The binder covers an exposed strand edge of its target, a Roadblock/LC7 domain-containing protein from Streptomyces, along with nearby loops and the start of a helix. It is a 67-residue minibinder that lays its second strand alongside the target's strand and rests its first helix against the loops. Every structure and binding effect described here is computed, not measured.

Target sequence: MTPNSLSWLMNDFRDRTEGVEHALLFSRDGLKLHWDDGLDPDPEADPVVRDRVEYLAAIGSGIAGLAAEASDKLDCGGSPDYITLLFPERQLLLVNAGHGAVLTALAAADAEPGLVGAEMVRLIDRLSEHLGIAPRQSGAPS

Starting binder, the first parent sequence: SSHVVIVVDPDLKRIHIFFISDEMTIKQLKIRIKQVKRFIKNEENPEVKKGYKEVLKILIDILKKKQ

Backbone model:
């Protein structure tokens, strides 16, 4: 087992997708799995910045978990495929990666959310191929 | 003041959450307005489109107060 062994895929996605600043794959229970090297700990930074990957994984799992709980309790037909938070300074995108994993990207305010989302889906497929897991396929995805 | 507007696809597959504040700069407002206009143009479902139009109205009202 090698922590962050697919960082090169995360780096490639970040570098090729305009406006993306960071990418993180995490488990629904908040465990970081793979991330871009810009999220590697910086021992000279403040603790929040130093451990940003940990905080992003925890925040992302909370968002995904609340969305799943709401869907379940309100009979909404399953967890959302995409969640986008549009803040004044940034965007945070979460995409259901299947198999208990979620892919998130932090992007600039002016990034195109549709383009970022499409590239995130492509990254999920690439990650699945390298992990030997069949890509998640549900009905007609939008 | 601050607004949080949630626009949900009827299939419940996509959720957009807009965090809007009177403290947003003119540049930030114009960026978001452009994106929301594109969401409206690309959206076929009238109820979802109505949600985006509501977001647009809020952003434009704030922008008017700053100009």
């Amino acid at each position: 087992m090698t922590p962050n062994s697919l960082s090169w895929l995360m780096n490639d996605f970040r570098d090729r997708t305009e406006g993306v600043e960071h990418a993180l794959l995490f488990s629904r229970d908040g465990l970081k799995l793979h991330w871009d090297d810009g999220l590697d700990p910086d021992p000279e930074a403040d603790p929040v910045v130093r451990d940003r990957v940990e905080y992003l994984a925890a925040i992302g799992s909370g968002i995904a978990g609340l969305a799943a709980e709401a869907s379940d309790k309100l009979d909404c037909g399953g967890s959302p495929d995409y969640i986008t938070l549009l803040f004044p300074e940034r965007q945070l995108l979460l995409v259901n990666a299947g198999h208990g994993a979620v892919l998130t990207a932090l992007a600039a305010a002016d990034a195109e959310p549709g383009l970022v989302g499409a590239e995130m889906v492509r990254l999920i497929d690439r990650l699945s191929e390298h992990l030997g897991i069949a890509p998640r396929q549900s009905g007609a995805p939008s | 003041s601050s607004h949080v507007v949630i626009v949900v696809d009827p299939d419940l597959k996509r959720i957009h959450i807009f965090f809007i504040s009177d403290e947003m700069t003119i540049k930030q407002l114009k960026i978001r307005i452009k994106q929301v206009k594109r969401f409206i143009k690309n959206e076929e479902n009238p109820e979802v489109k109505k949600g985006y139009k509501e977001v647009l109205k809020i952003l434009i009202d704030i922008l008017k107060k700053k100009q």

Below, residues numbered 76 or higher belong to the target, and all lower numbers belong to the binder.

## Mutant 1

Problem: Is I31T+Q35E+R38H something I'd regret ordering, binding-wise?

Solution: Probably; predicted binding gets far worse. In the parent sequence, these first-helix positions grip one stretch of target: Ile31 rests against Asp110, Gln35 hydrogen-bonds to the Ala109 and Ala111 backbone, and Arg38 forms a salt bridge with Glu112. The mutant cannot be placed reliably. Adding a negative charge and removing a positive one plausibly suits this acidic patch poorly.

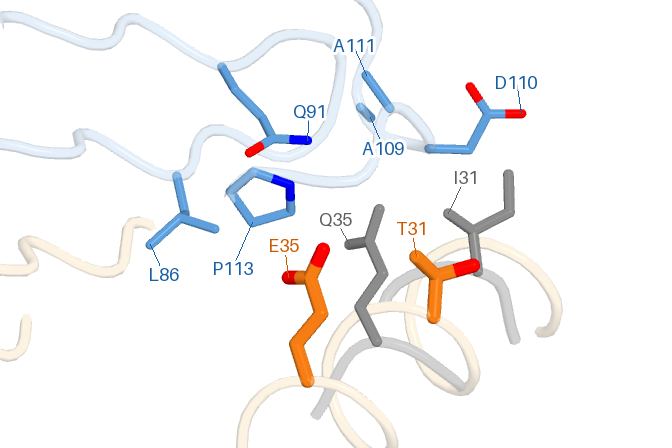
Q35E and I31T near the target's Ala109, Asp110 and Ala111, with old side chains gray, new ones orange and target residues blue. These views use one predicted model apiece and draw its polar contacts as dashes; only those that persist from model to model count as bonds in the text.

## Mutant 2

Problem: Does S2N+R14M+I58L make this binder stickier to the target?

Solution: Yes, it is predicted to be stickier, and it becomes the parent sequence. Met14, on the second strand, lies against the target's Tyr82 as Arg14 did. Positions 2 and 58, in the first strand and second helix, make no lasting target contact before or after. Methionine may suit the aromatic ring better, but no edit can be credited alone.

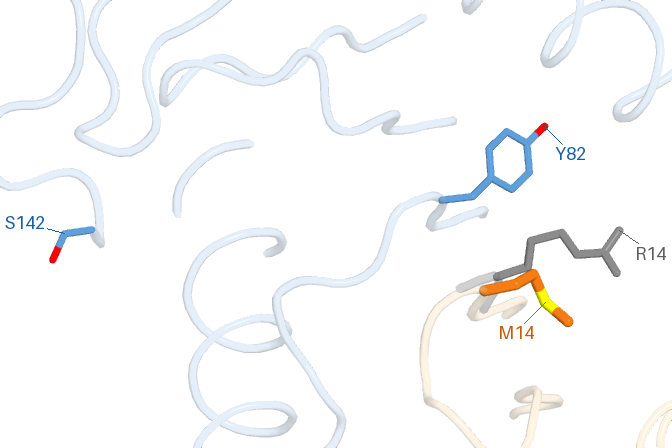
R14M with the target's Tyr82 and Ser142.

## Mutant 3

Problem: With I60Q, would the binder hold onto the target more firmly?

Solution: No, about as firmly as before in the prediction, so the parent sequence stays. Neither isoleucine nor glutamine at this second-helix position engages the target. The binder's Ile15 loses its contact with Ile83, at no apparent cost.

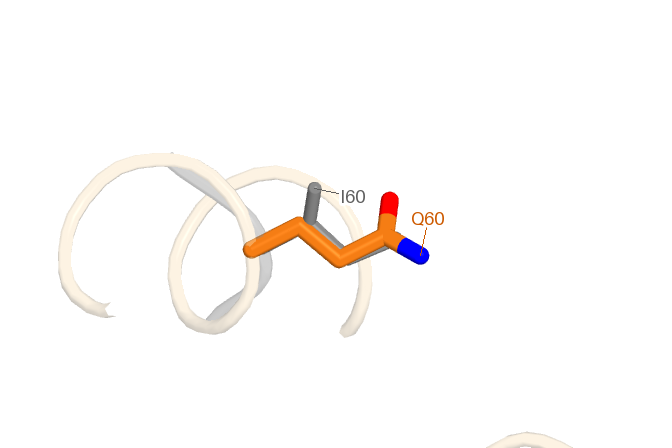
I60Q, with no target residue close enough to draw.

## Mutant 4

Problem: Is K13A likely to make the binder stickier toward the target?

Solution: No, it is likely less sticky, and it is set aside. Ala13 keeps the strand's backbone hydrogen bonds to the target's Asp81 and Tyr82 and touches Asp81, while Ile15 again leaves Ile83. The contacts do not clearly explain the drop, though lysine's length or its charge near Asp81 may help.

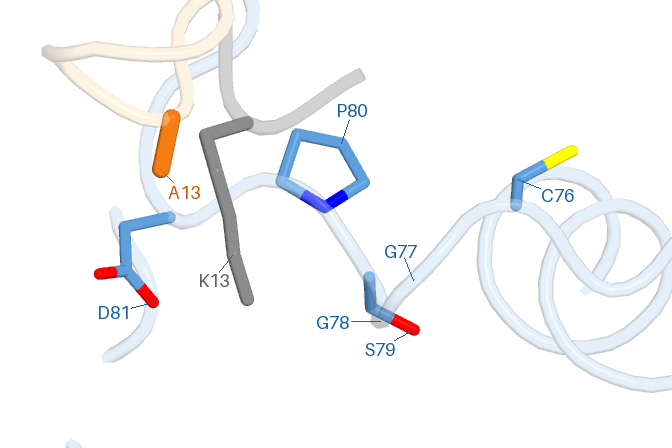
K13A beside the target's Ser79, Pro80 and Asp81.

## Mutant 5

Problem: Would I regret ordering D11E+Q28M+I31R?

Solution: Probably; predicted binding falls sharply. Loop position 11 gives up a faint touch on the target's Cys76. On the first helix, Gln28 contacted Pro88 and hydrogen-bonded to Glu89, whereas Met28 merely rests against Glu89. Arg31 keeps the Asp110 contact, reaches Ala109 and bonds to the Pro88 backbone, and Phe39 picks up Leu86. These additions do not rescue the mutant, perhaps because methionine cannot replace glutamine's polar link.

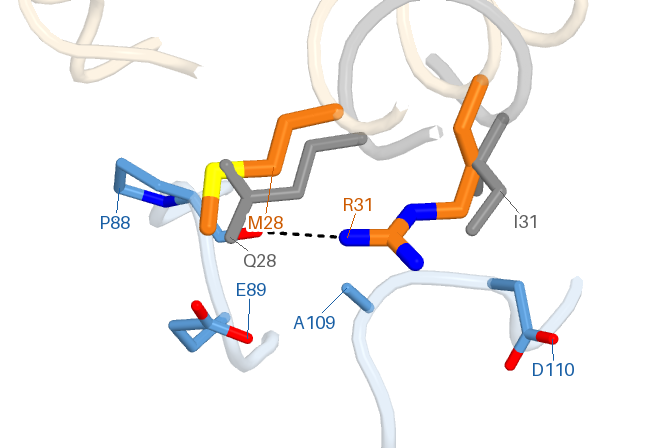
I31R and Q28M with the target's Pro88, Glu89, Ala109 and Asp110.

## Mutant 6

Problem: Does Q28M+R32K+R38Q make the binder stickier?

Solution: No, it is modelled as far less sticky. Met28 again lacks the Glu89 hydrogen bond, and Gln38 loses the Glu112 salt bridge. Arg32, also on the first helix, lay against the target's Leu86 and bonded to the backbone of both Phe87 and Ala109. Lys32 keeps only the Phe87 bond and touches Pro88. Arginine's branched tip probably spans two segments that lysine's single amine cannot, although the three losses are inseparable here.

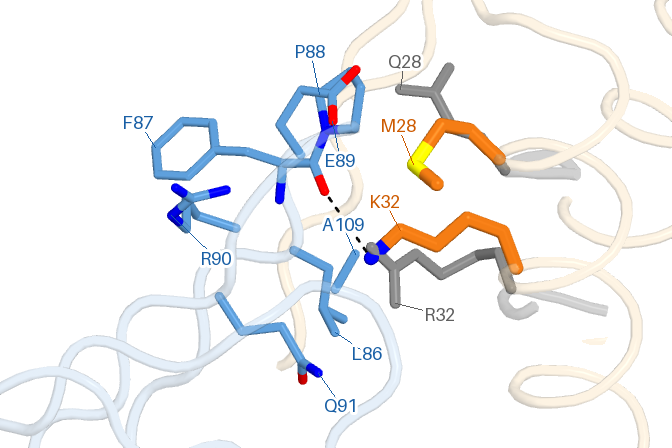
R32K and Q28M near the target's Leu86, Phe87, Pro88, Glu89 and Ala109.

## Mutant 7

Problem: Had Q35F been made, would the binder hold on more firmly?

Solution: No, the predicted hold is weaker. Gln35 touched the target's Pro113 and bonded to the Ala109 and Ala111 backbone. Phe35 spreads across Asp110 through Pro113 but cannot make those bonds. Nearby, Arg32 trades its Ala109 backbone bond for one to Leu86, Gln28 bonds to the Pro88 backbone, and Lys34 pairs with Glu112. This lone edit suggests that the loop prefers a well-fitted hydrogen-bond partner to broad hydrophobic cover.

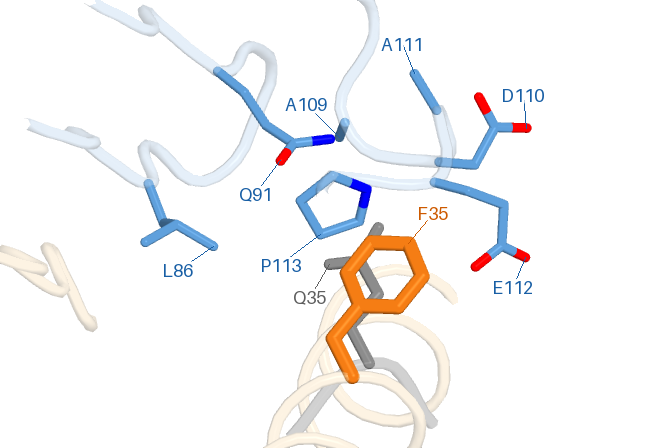
Q35F beside the target's Ala109 through Pro113.

## Mutant 8

Problem: Is L12K likely to make the binder stickier?

Solution: Yes, likely stickier, and it becomes the parent sequence. Leu12, in the loop before the second strand, rested against the target's Cys76. Lys12 only grazes Tyr82, and Ile15 loses Ile83. The contacts do not explain the gain; a positive charge may simply suit an exposed position facing an acidic target.

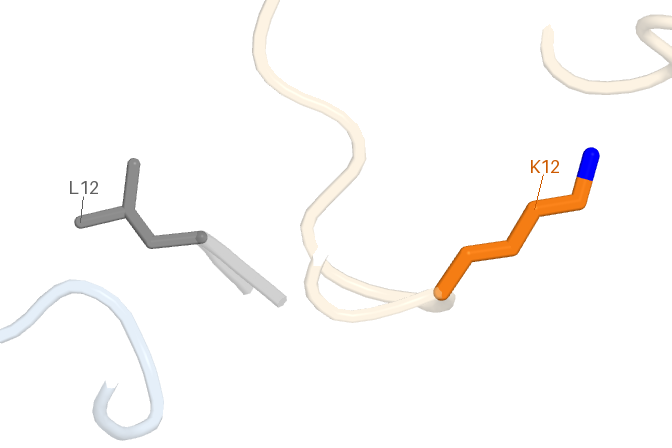
L12K, with the old binder laid onto the new pose and no target residue close enough to draw.

## Mutant 9

Problem: Is K13R+F18I+Q35I an order I'd regret?

Solution: Probably; predicted binding gets worse. Arg13 keeps the strand pairing and, though it leaves the target's Pro80, adds an Asp81 salt bridge and a bond to the Ser79 backbone. Ile18 contacts Leu86 as Phe18 did. Ile35 touches Pro113 but forfeits glutamine's two backbone bonds. Arg32 again switches its Ala109 bond to Leu86, and Phe39 gains Leu86 while His16 loses it. The resemblance to Q35F points toward position 35, without isolating it.

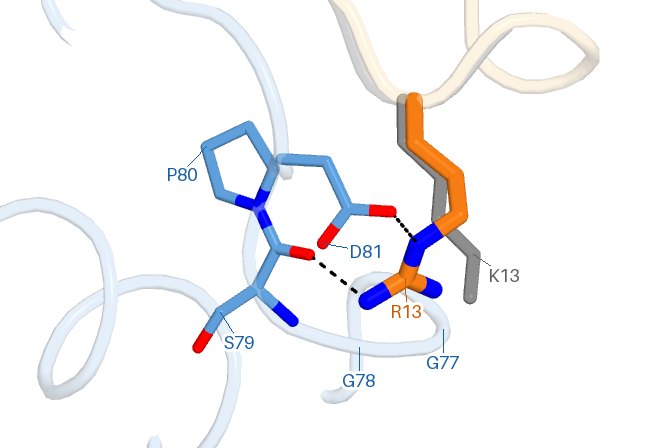
K13R with the target's Ser79, Pro80 and Asp81.

## Mutant 10

Problem: Does H16N+F19M+R32V make this binder stickier to the target?

Solution: No, far less sticky by prediction, with no dependable bound arrangement. In the parent sequence, strand residue His16 covers the target's Thr84 and Leu86, while Phe19 lies along Leu85, Leu86 and Phe87 and pairs with the Leu86 backbone. Losing both rings may weaken this largely hydrophobic seam, and valine cannot supply Arg32's side-chain hydrogen bonds.

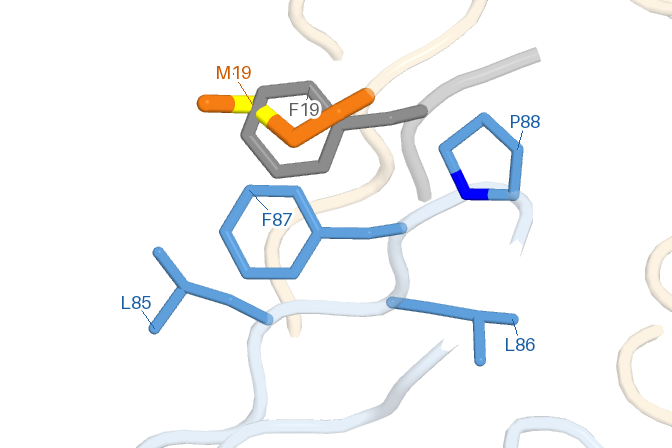
F19M beside the target's Leu85, Leu86, Phe87 and Pro88.

## Mutant 11

Problem: With D22E+E44K+K53R, would the binder grip the target more firmly?

Solution: No, the computed grip is about the same, and the parent sequence stays. Loop positions 22 and 44 and second-helix position 53 have no persistent target contact in either version. Added positive charge evidently does not help everywhere.

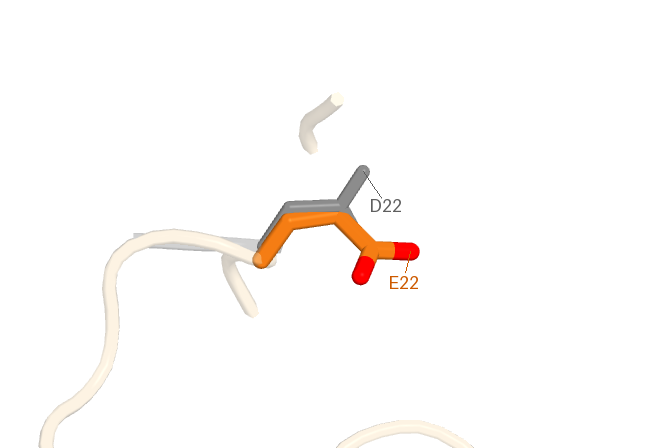
D22E, with no target residue close enough to draw.

## Mutant 12

Problem: Is K12N+K13M+Q35Y likely to make the binder stickier?

Solution: No, likely far less sticky, and its placement is uncertain. The edits remove two positive charges near the target's Asp81 and Tyr82 and put a bulky ring where Gln35 bonded to the loop backbone. The result fits the single edits at all three positions, but the blame cannot be divided.

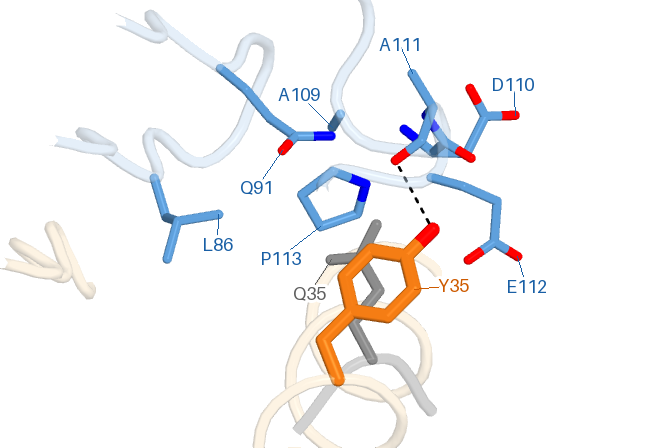
Q35Y near the target's Ala109 through Pro113.

## Mutant 13

Problem: Would I regret ordering F18P?

Solution: Probably; predicted binding drops steeply, and no convincing complex emerges. Phe18 rests on the target's Leu86, between Ile17 and Phe19, which both pair with the target's backbone. Proline lacks an amide hydrogen and restricts backbone shape, so it probably distorts the strand as well as removing the ring.

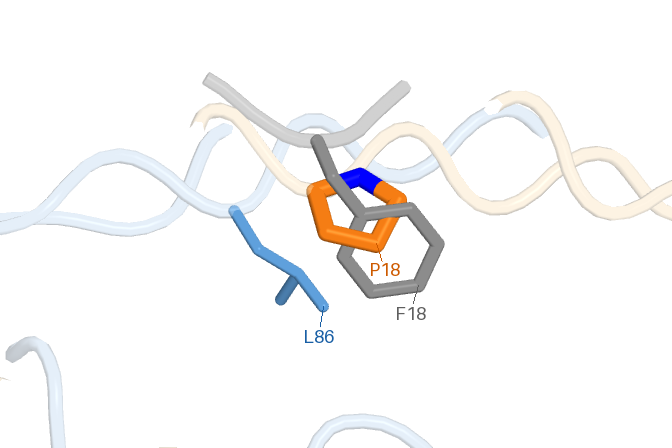
F18P beside the target's Leu86.

## Mutant 14

Problem: Does F19I+Q28K+Q35R make the binder stickier?

Solution: No, it is predicted to be much less sticky, and its position on the target is unresolved. The edits replace the ring lying along the target's Leu85 through Phe87 and both glutamines that bond to its loops. Positive charge might seem suitable near Glu89 and Asp110, but it appears insufficient to offset the changes in shape.

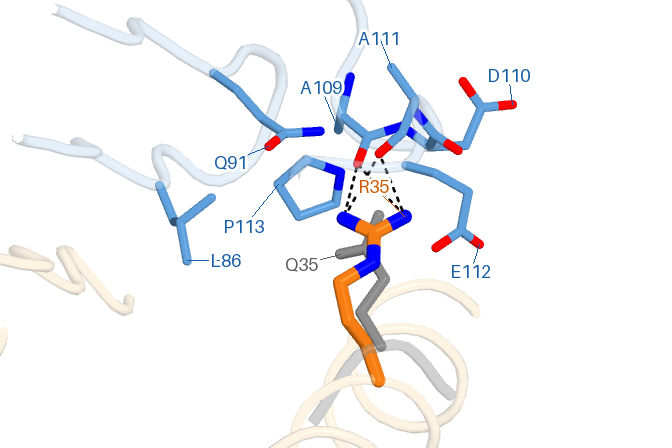
Q35R near the target's Ala109 through Pro113.

## Mutant 15

Problem: Had F18L+F19L+I31Q been made, would the binder hold on more firmly?

Solution: No, far less firmly in the model, which finds no trustworthy fit. Leucines keep the strand hydrophobic but may cover the target's Leu85 through Phe87 less well than two rings do. Glutamine also replaces the isoleucine resting on Asp110, so the cause remains open.

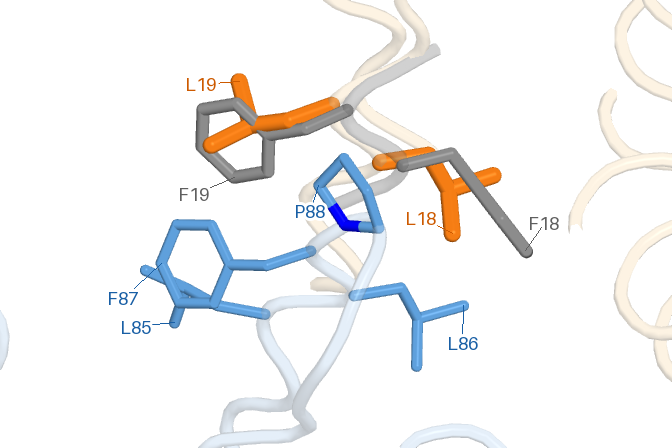
F19L and F18L with the target's Leu85, Leu86, Phe87 and Pro88.

## Mutant 16

Problem: Is M14R+F18L+R32Q likely to make the binder stickier?

Solution: No, likely far less sticky. Arg14 and Leu18 preserve the contacts with the target's Tyr82 and Leu86. Gln32, however, bonds only to the Leu86 backbone, losing arginine's links to Phe87 and Ala109. His16 leaves Leu86, while Phe39 gains it and Ile31 reaches Ala109. The lost arginine bridge is a plausible cause, though the other edits may contribute.

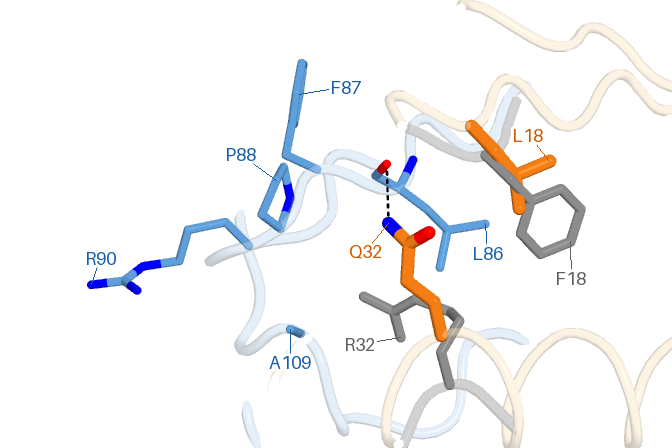
R32Q and F18L near the target's Leu86, Phe87 and Ala109.

## What the target wants

The best design is mutant 8, which carries S2N+L12K+R14M+I58L. It is predicted to bind better than the start, with a confidently modelled interface.

Final binder: SNHVVIVVDPDKKMIHIFFISDEMTIKQLKIRIKQVKRFIKNEENPEVKKGYKEVLKLLIDILKKKQ

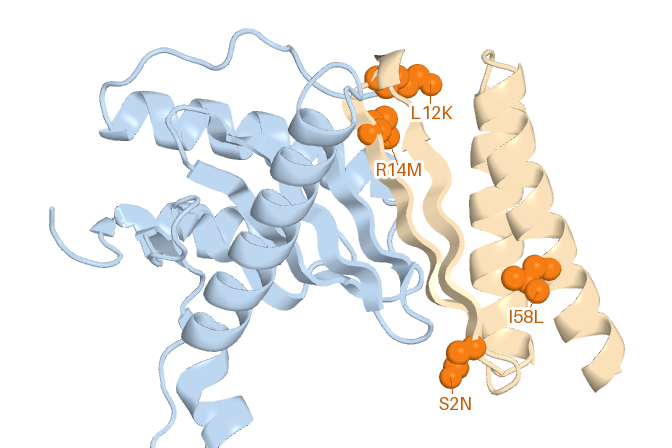
The whole final complex, with the target pale blue, the binder pale orange and side chains that differ from the start as orange spheres.

The predictions favor an unbroken binder strand from Lys13 to Phe19, pairing with the target's backbone from Asp81 to Leu86. Its side chains are mostly hydrophobic or aromatic: Met14 on Tyr82, Ile15 on Pro80, and His16, Ile17, Phe18 and Phe19 over Thr84 through Phe87. At the strand's entrance, lysine is favored over leucine at 12 and over alanine at 13.

On the first helix, the predictions favor precise polar partners: Gln28 for the target's Glu89, Arg32 for the Phe87 and Ala109 backbone, Gln35 for the Ala109 and Ala111 backbone, and Arg38 for Glu112, with Ile31 resting on Asp110. Of these, only position 35 is tested alone, so the case for the others rests on combined edits.

The predictions argue against proline in the pairing strand, against shortening Arg32 or replacing Phe19, and against trading the helix's hydrogen bonds for hydrophobic bulk, even when the new side chain touches more of the target.